The binder covers a largely helical face of a GIY-YIG domain-containing protein from Rhodospirillales, where exposed leucines and phenylalanines lie beside a cluster of charged side chains. It is a minibinder of 63 residues in three helices.

Target sequence: MDLTLNWRGPIGAGNFPIKTDLIEELNESGIYLRVKTYKNERNVVYIGQSRKLLSRFEQHIRNLLSFKQMLRDTRGHVVAQKELQHPFLFLNNLPKLASFALAEAERVKFYFALSRDGFDEEYLFLIESVLKSRAEEIRQEDVENIQNISSGEFDHDIQIFNDYSRVNKEGQKLIINIIGKKQIVITAQQDYE

Starting binder: MSEEFKKFAKNFEEKYKEFKKDVKDLSPEEKVKAFQEFLESFIKDPESIELIKQYFRELAKKQ

Structure prediction before any mutation:
């Protein structure tokens, strides 16, 4: 079985939200990478899936602007943790915290692959798990939500192809550093040594 | 400064005054969580995201 990730983007990066034809396409299921870029080309990445990408992207931004996620400085170091945990410090530092949250929201870029463009949405969890495993193996970028998930749920071989042709050179290099450049092969679960 | 933003900011500040009264007796942990939920209530769609971002820009200028 062949699954294709037709990567698109970026969206965000100071131009989110987008009020374009993409809004209708993003009302669909897919796989995504949330990327925040810091000084010295440091990237902090979240790998996810959703049955409604736009709603999920808006939730990511909402969480940043409501202080439900860690704040980071220009170098990507976690900051202000005490302030976020203590109401006196929170309220007395609100202008500073708002500045950090705004900066985080402005750093966000989403790359995405629509389910309709190459795979059944039934495979969303499998693809997400495989990409997280691939990212952990590669270890070239900081991925916030790595999980060790065994993916032996299928009785046939699966091939995942990455198509980067719709992403500019900078985006292609970035995504390749996260999840690799090409075909990912998943062998059917056969445990006999 | 847009009329939409002025209306948003006025509403936010009025609701924030009410919020501070409503959470006065909560534990520290409950206050932080309540404040996060308060902020989230103003951020529901792409337009409101841009309004809260603009509000944060104005807030940051005042320090």
């Amino acid at each position: 079985m062949d699954l294709t990730l037709n990567w698109r983007g970026p969206i965000g990066a100071g131009n989110f939200p987008i009020k374009t034809d993409l809004i209708e396409e993003l009302n669909e299921s897919g796989i995504y990478l949330r990327v925040k870029t810091y000084k010295n080309e440091r990237n902090v990445v979240y790998i996810g899936q959703s049955r409604k990408l736009l709603s999920r992207f808006e939730q990511h931004i909402r969480n940043l602007l409501s202080f439900k996620q860690m704040l980071r400085d220009t170098r990507g170091h976690v900051v202000a943790q005490k302030e976020l945990q203590h109401p006196f410090l929170f309220l007395n530092n609100l202008p500073k915290l708002a500045s950090f949250a705004l900066a985080e929201a402005e750093r966000v870029k989403f790359y995405f692959a629509l389910s309709r463009d190459g795979f059944d949405e039934e495979y969303l969890f499998l693809i997400e798990s495989v990409l997280k495993s691939r990212a952990e193996e590669i270890r070239q970028e900081d991925v916030e939500n790595i999980q060790n998930i065994s993916s032996g749920e299928f009785d046939h071989d699966i091939q995942i192809f990455n198509d980067y042709s719709r992403v500019n050179k900078e985006g292609q290099k970035l995504i390749i550093n996260i999840i690799g450049k090409k075909q990912i092969v998943i062998t059917a679960q056969q445990d006999y040594e | 400064m847009s009329e939409e933003f002025k209306k948003f900011a006025k509403n936010f500040e009025e609701k924030y005054k009410e919020f501070k009264k409503d959470v006065k007796d909560l534990s520290p942990e409950e206050k932080v969580k309540a404040f996060q939920e308060f902020l989230e209530s103003f951020i529901k769609d792409p337009e409101s995201i841009e309004l809260i971002k603009q509000y944060f820009r104005e807030l940051a200028k005042k320090q």

Nothing here is measured at the bench: all structures and effects on binding are computed predictions.

## Variant 1

Q: Does V32I+Q36S favour binding or disfavour it?

A: It is predicted to disfavour it. In binder helix 2, Ile32 loses valine's contacts with target Leu84 and Phe90. Gln36 lies against target Phe67 and Lys68 and hydrogen-bonds to the Phe67 backbone, whereas the shorter serine only bonds to the target's Ser66 backbone. Either loss could matter, and the starting design stays.

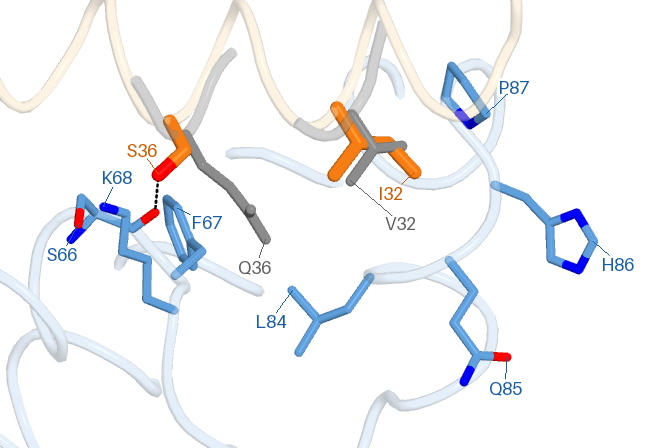
V32I+Q36S near target Phe67 and Leu84, with old side chains gray, new ones orange and target residues blue. Each close-up shows one of several predicted models, with close polar atoms joined by dashes; the text counts only contacts that most of the models share.

## Variant 2

Q: How does P46T+A60I affect recognition of the target?

A: Predicted recognition improves. In binder helix 3, Thr46 trades proline's contact with target Pro17 for Phe16. Its backbone also hydrogen-bonds to target Glu58, plausibly through the amide hydrogen that proline lacks. Ile60 rests on target Ala98 and Ser99, where alanine hardly reaches the surface. Both swaps are carried forward.

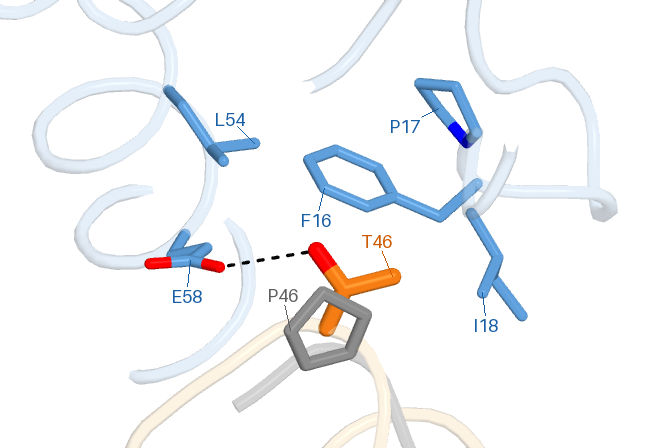
P46T beside target Phe16, Pro17 and Glu58.

## Variant 3

Q: Is P28L+I43M an upgrade?

A: Yes, a predicted upgrade. Binder position 28, in helix 2, shifts from target Pro87 to Phe88. In the binder's loop, Met43 keeps isoleucine's contacts with target Arg62 and Leu65, including the backbone hydrogen bond to Arg62. These similar contacts do not clearly explain the gain. Both swaps join the best design so far.

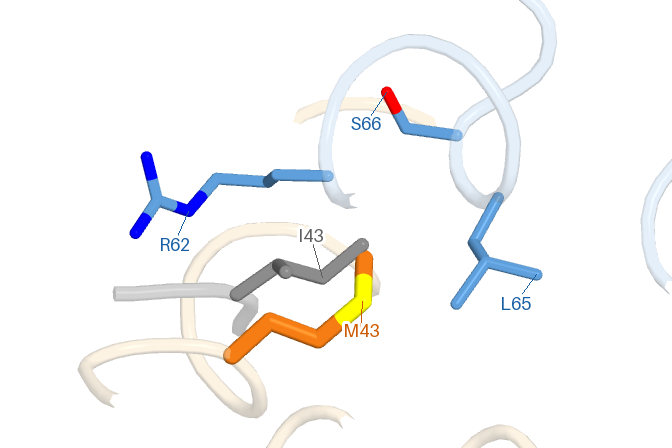
I43M beside target Arg62, Leu65 and Ser66.

## Variant 4

Q: What does F35Y+M43E do to the strength of the complex?

A: It greatly weakens the modelled complex. Binder Phe35, in helix 2, nestles among target Phe67, Phe90 and Leu94, while tyrosine retains only Phe90. Glu43 loses methionine's hold on target Arg62 and Leu65, hydrogen bond included. Both swaps bring polar groups to places that seem to prefer hydrocarbon, and neither is kept.

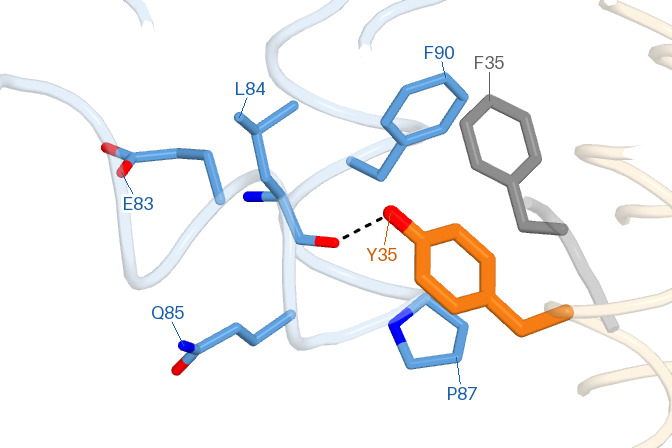
F35Y near target Pro87 and Phe90, with the old binder laid onto the new pose.

## Variant 5

Q: With E29D+I60T, would you call the result a stronger or weaker binder?

A: Neither; predicted binding is comparable to before. Binder Asp29 still meets target Pro87, and Thr60 still meets target Ser99, suggesting that these positions tolerate smaller side chains. The best design so far is unchanged.

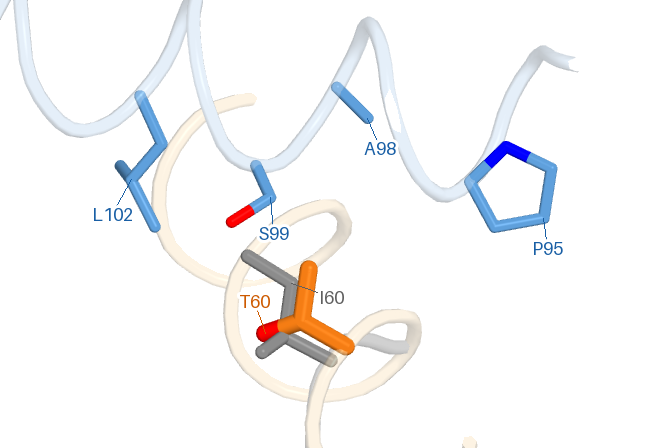
I60T beside target Ala98, Ser99 and Leu102.

## Variant 6

Q: Does D45Y+K53V favour binding or disfavour it?

A: It strongly disfavours predicted binding. The binder's loop residue Asp45 only grazes target Glu58, and tyrosine finds no lasting partner. In helix 3, Val53 keeps lysine's contacts with target Leu65 and Leu102 and adds Phe16. The cost may lie elsewhere: target Arg62 loses its contact with binder Glu40 and its hydrogen bond to binder Met43. The pair is dropped.

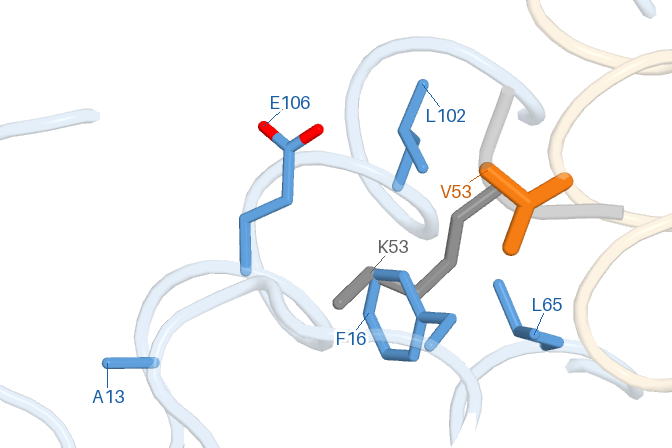
K53V among target Phe16, Leu65 and Leu102.

## Variant 7

Q: Could you help me understand the effect of F35Y+Q36E on recognition?

A: Recognition is expected to suffer badly. Binder Tyr35 again loses target Phe67 and Leu94. Glu36 gives up glutamine's hydrogen bonds to the target backbone at Ser66 and Phe67, probably because a carboxylate cannot donate them as an amide can. Neither swap is kept.

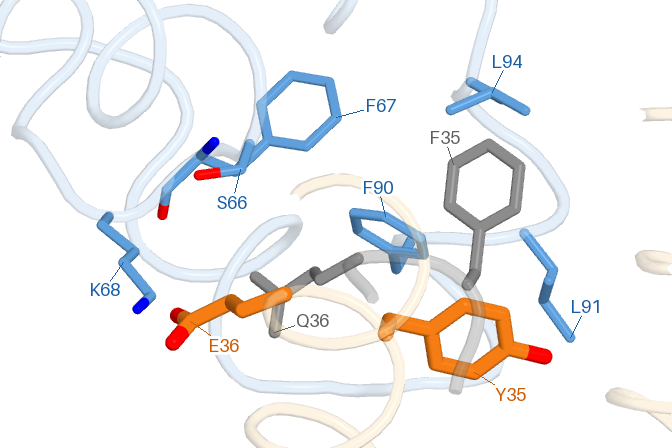
F35Y+Q36E near target Ser66, Phe67, Phe90 and Leu94.

## Variant 8

Q: Is R57L+I60T an upgrade?

A: No, a predicted downgrade. In binder helix 3, Leu57 still touches target Leu102 but loses arginine's salt bridge to target Glu106, which pairs with binder Lys53 instead. Thr60 stays on target Ser99. Since I60T appears harmless in variant 5, losing the arginine is the likelier cause. The pair is set aside.

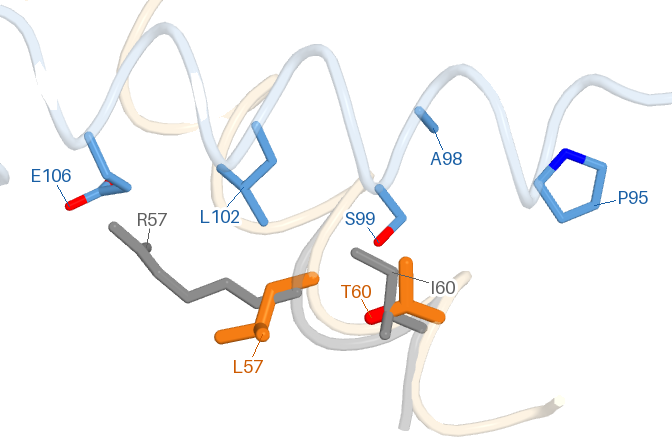
R57L+I60T beside target Ser99, Leu102 and Glu106.

## Variant 9

Q: What does Q36I+F56D do to the strength of the complex?

A: It is predicted to weaken it severely. The binder cannot be placed reliably, so its new contacts are unknown. Before the swap, binder Phe56 in helix 3 covers target Leu65, Phe67, Ala98 and Leu102, an oily patch where burying a charge should be costly. Isoleucine also lacks the hydrogen-bonding amide of binder Gln36. Both swaps are discarded.

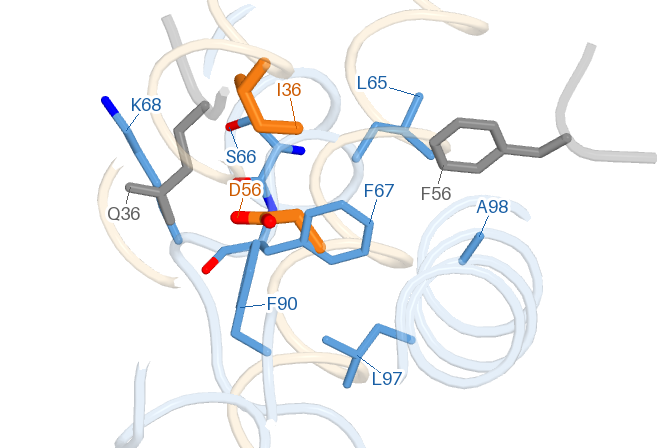
Q36I+F56D near target Leu65, Phe67 and Ala98, with the variant laid onto the earlier design's pose.

## Variant 10

Q: Would V32W+K53M make a stronger or weaker binder?

A: Stronger, by prediction. Binder Val32 touches target Pro87, Phe90 and Leu91, whereas tryptophan's broad ring spreads across Phe67, Gln81, Leu84, Gln85, Phe90 and Leu97. Met53 keeps lysine's contacts with target Leu65 and Leu102 without the charge, which may suit these leucines.

Binder helix 1 also engages, with Phe12 and Tyr16 meeting target Leu94 and Phe19 meeting target Leu91. Both swaps are carried forward, though their contributions cannot be separated.

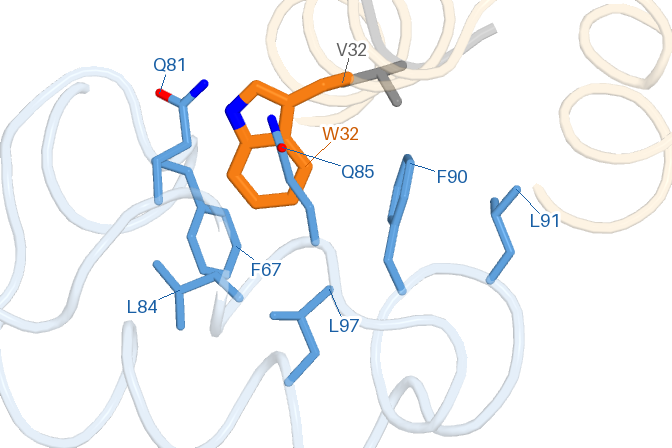
V32W among target Phe67, Gln81, Leu84, Phe90 and Leu97.

## Variant 11

Q: Does I49L+R57Y favour binding or disfavour it?

A: It disfavours modelled binding. In binder helix 3, Leu49 keeps target Glu58 and adds Ile61 and Arg62. Tyr57 stays against target Leu102 but forfeits the salt bridge to Glu106. As in variant 8, that missing charge pair is a plausible cause. The best design so far stands.

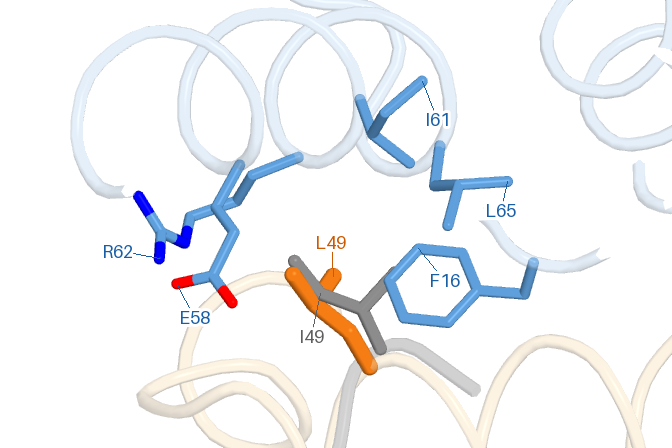
I49L beside target Glu58, Ile61 and Arg62.

## Variant 12

Q: What happens to recognition with Y16F+E47D?

A: Predicted recognition looks essentially the same. In binder helix 1, Phe16 retains target Leu94 and adds Leu91, so the tyrosine hydroxyl seems dispensable. Binder position 47 goes from having no stable partner to merely brushing target Lys19. The swaps are not adopted.

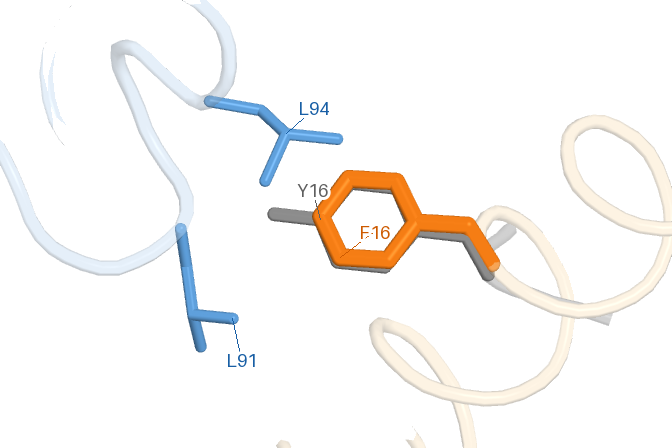
Y16F beside target Leu91 and Leu94.

## Variant 13

Q: Is Q36L+L59R an upgrade?

A: No, a large predicted downgrade. Binder Leu36 touches target Phe90 in place of Phe67 and Lys68, losing the hydrogen bond. In helix 3, Arg59 abandons leucine's contacts with target Leu94 and Pro95, and helix 1 loses contacts too. Each swap seems mismatched, one removing a useful polar group and the other bringing charge to a nonpolar patch. Neither is kept.

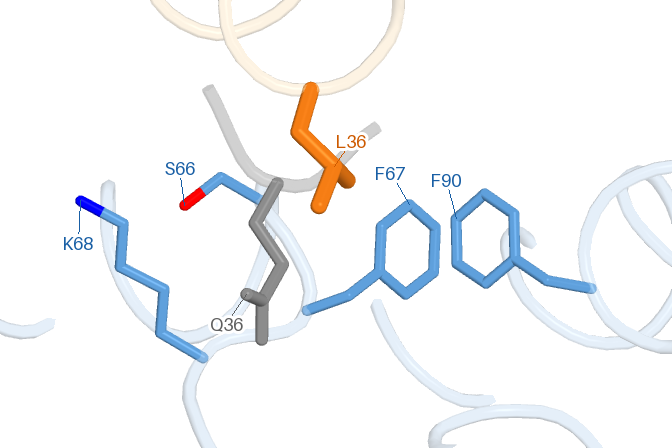
Q36L near target Phe67, Lys68 and Phe90.

## Variant 14

Q: What does L28V+F56I do to the strength of the complex?

A: It sharply lowers the computed strength. Binder position 28 moves from target Gln85 and Phe90 to Pro87 and Phe88. Ile56 keeps target Ala98 and Leu102 but misses Leu65, and helix 1 loses contacts with target Leu91 and Leu94. Both replacements are hydrophobic, so size and shape probably matter too. The pair is dropped.

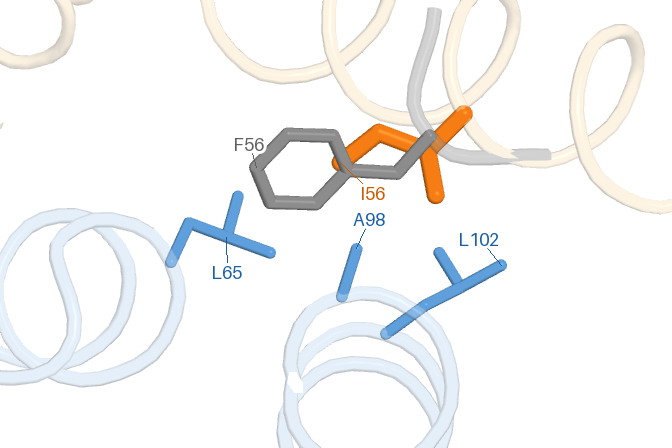
F56I beside target Leu65, Ala98 and Leu102.

## Variant 15

Q: With F35Y+Q63L, would you call the binder stronger or weaker?

A: Much weaker, as modelled. At the binder's tail, Leu63 touches target Pro95 just as glutamine does. Tyr35 keeps target Phe90 and gains Leu91 but loses Phe67, Leu94 and Leu97. Every variant carrying F35Y fares poorly, suggesting that this hydrophobic site resists a hydroxyl. The best design so far is retained.

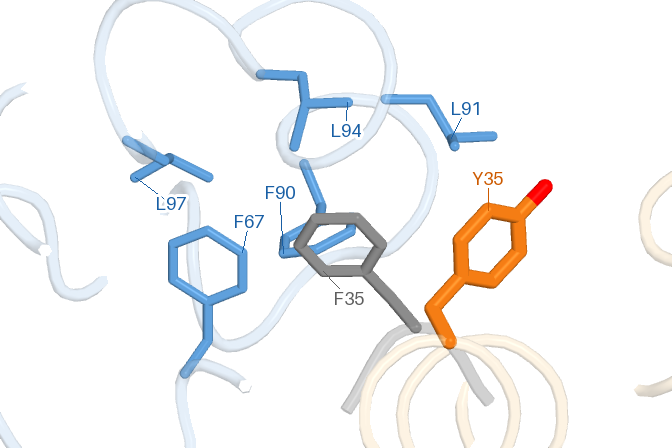
F35Y among target Phe67, Phe90, Leu94 and Leu97.

## Variant 16

Q: Does L39F+E40Q favour binding or disfavour it?

A: It is expected to disfavour it. In binder helix 2, Phe39 keeps target Ser66 and Phe67 and adds Phe90 and Leu94. Gln40 exchanges glutamate's salt bridge to target Lys68 for hydrogen bonds to Asn63 and Ser66. The lost charge pair, or crowding by the ring, may outweigh the new contacts. Neither swap is kept.

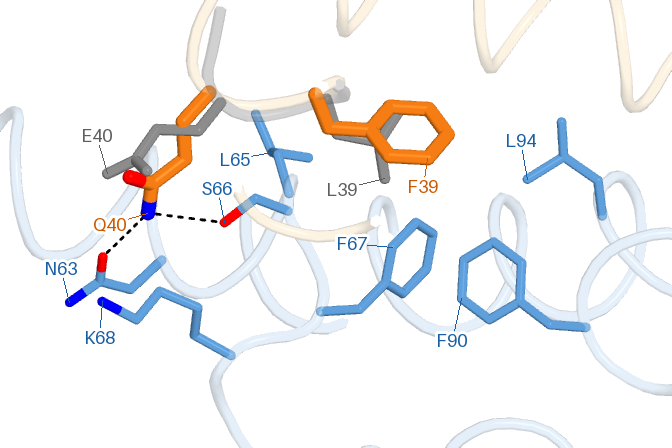
L39F+E40Q near target Asn63, Ser66, Phe67 and Lys68.

## The final design

The overall best is variant 10, carrying P28L+V32W+I43M+P46T+K53M+A60I. It is predicted to bind far better than the start, with a confidently modelled interface.

Final binder: MSEEFKKFAKNFEEKYKEFKKDVKDLSLEEKWKAFQEFLESFMKDTESIELIMQYFRELIKKQ

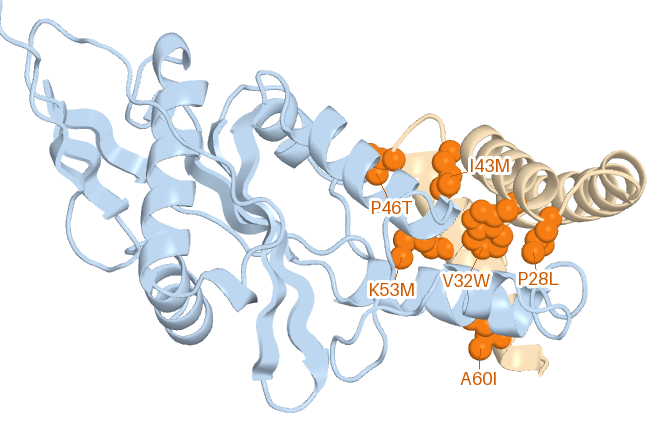
The final complex, with the target pale blue, the binder pale orange and side chains that differ from the start as orange spheres.

## What this target wants

Because the swaps come in pairs, preferences at single positions are inferences. The predictions favour an aromatic centre, with binder Trp32 and Phe35 against target Phe67, Phe90 and Leu97, and binder Phe56 over target Leu65, Ala98 and Leu102. Nonpolar binder residues Leu28, Met43, Met53 and Leu59 surround it, while helix 1 covers target Leu91 and Leu94.

They also favour specific polar links. Binder Gln36 offers an amide to the target's Phe67 backbone, and the binder backbone at Met43 and Thr46 bonds to target Arg62 and Glu58, respectively. Salt bridges join binder Glu40 to target Lys68 and binder Arg57 to target Glu106.

Binder positions 16, 29, 47 and 60 appear to tolerate modest changes. The predictions argue against a hydroxyl at 35, charge at 43, 56 or 59, a smaller side chain at 56, and giving up the amide at 36 or either salt bridge, even when new contacts appear in exchange.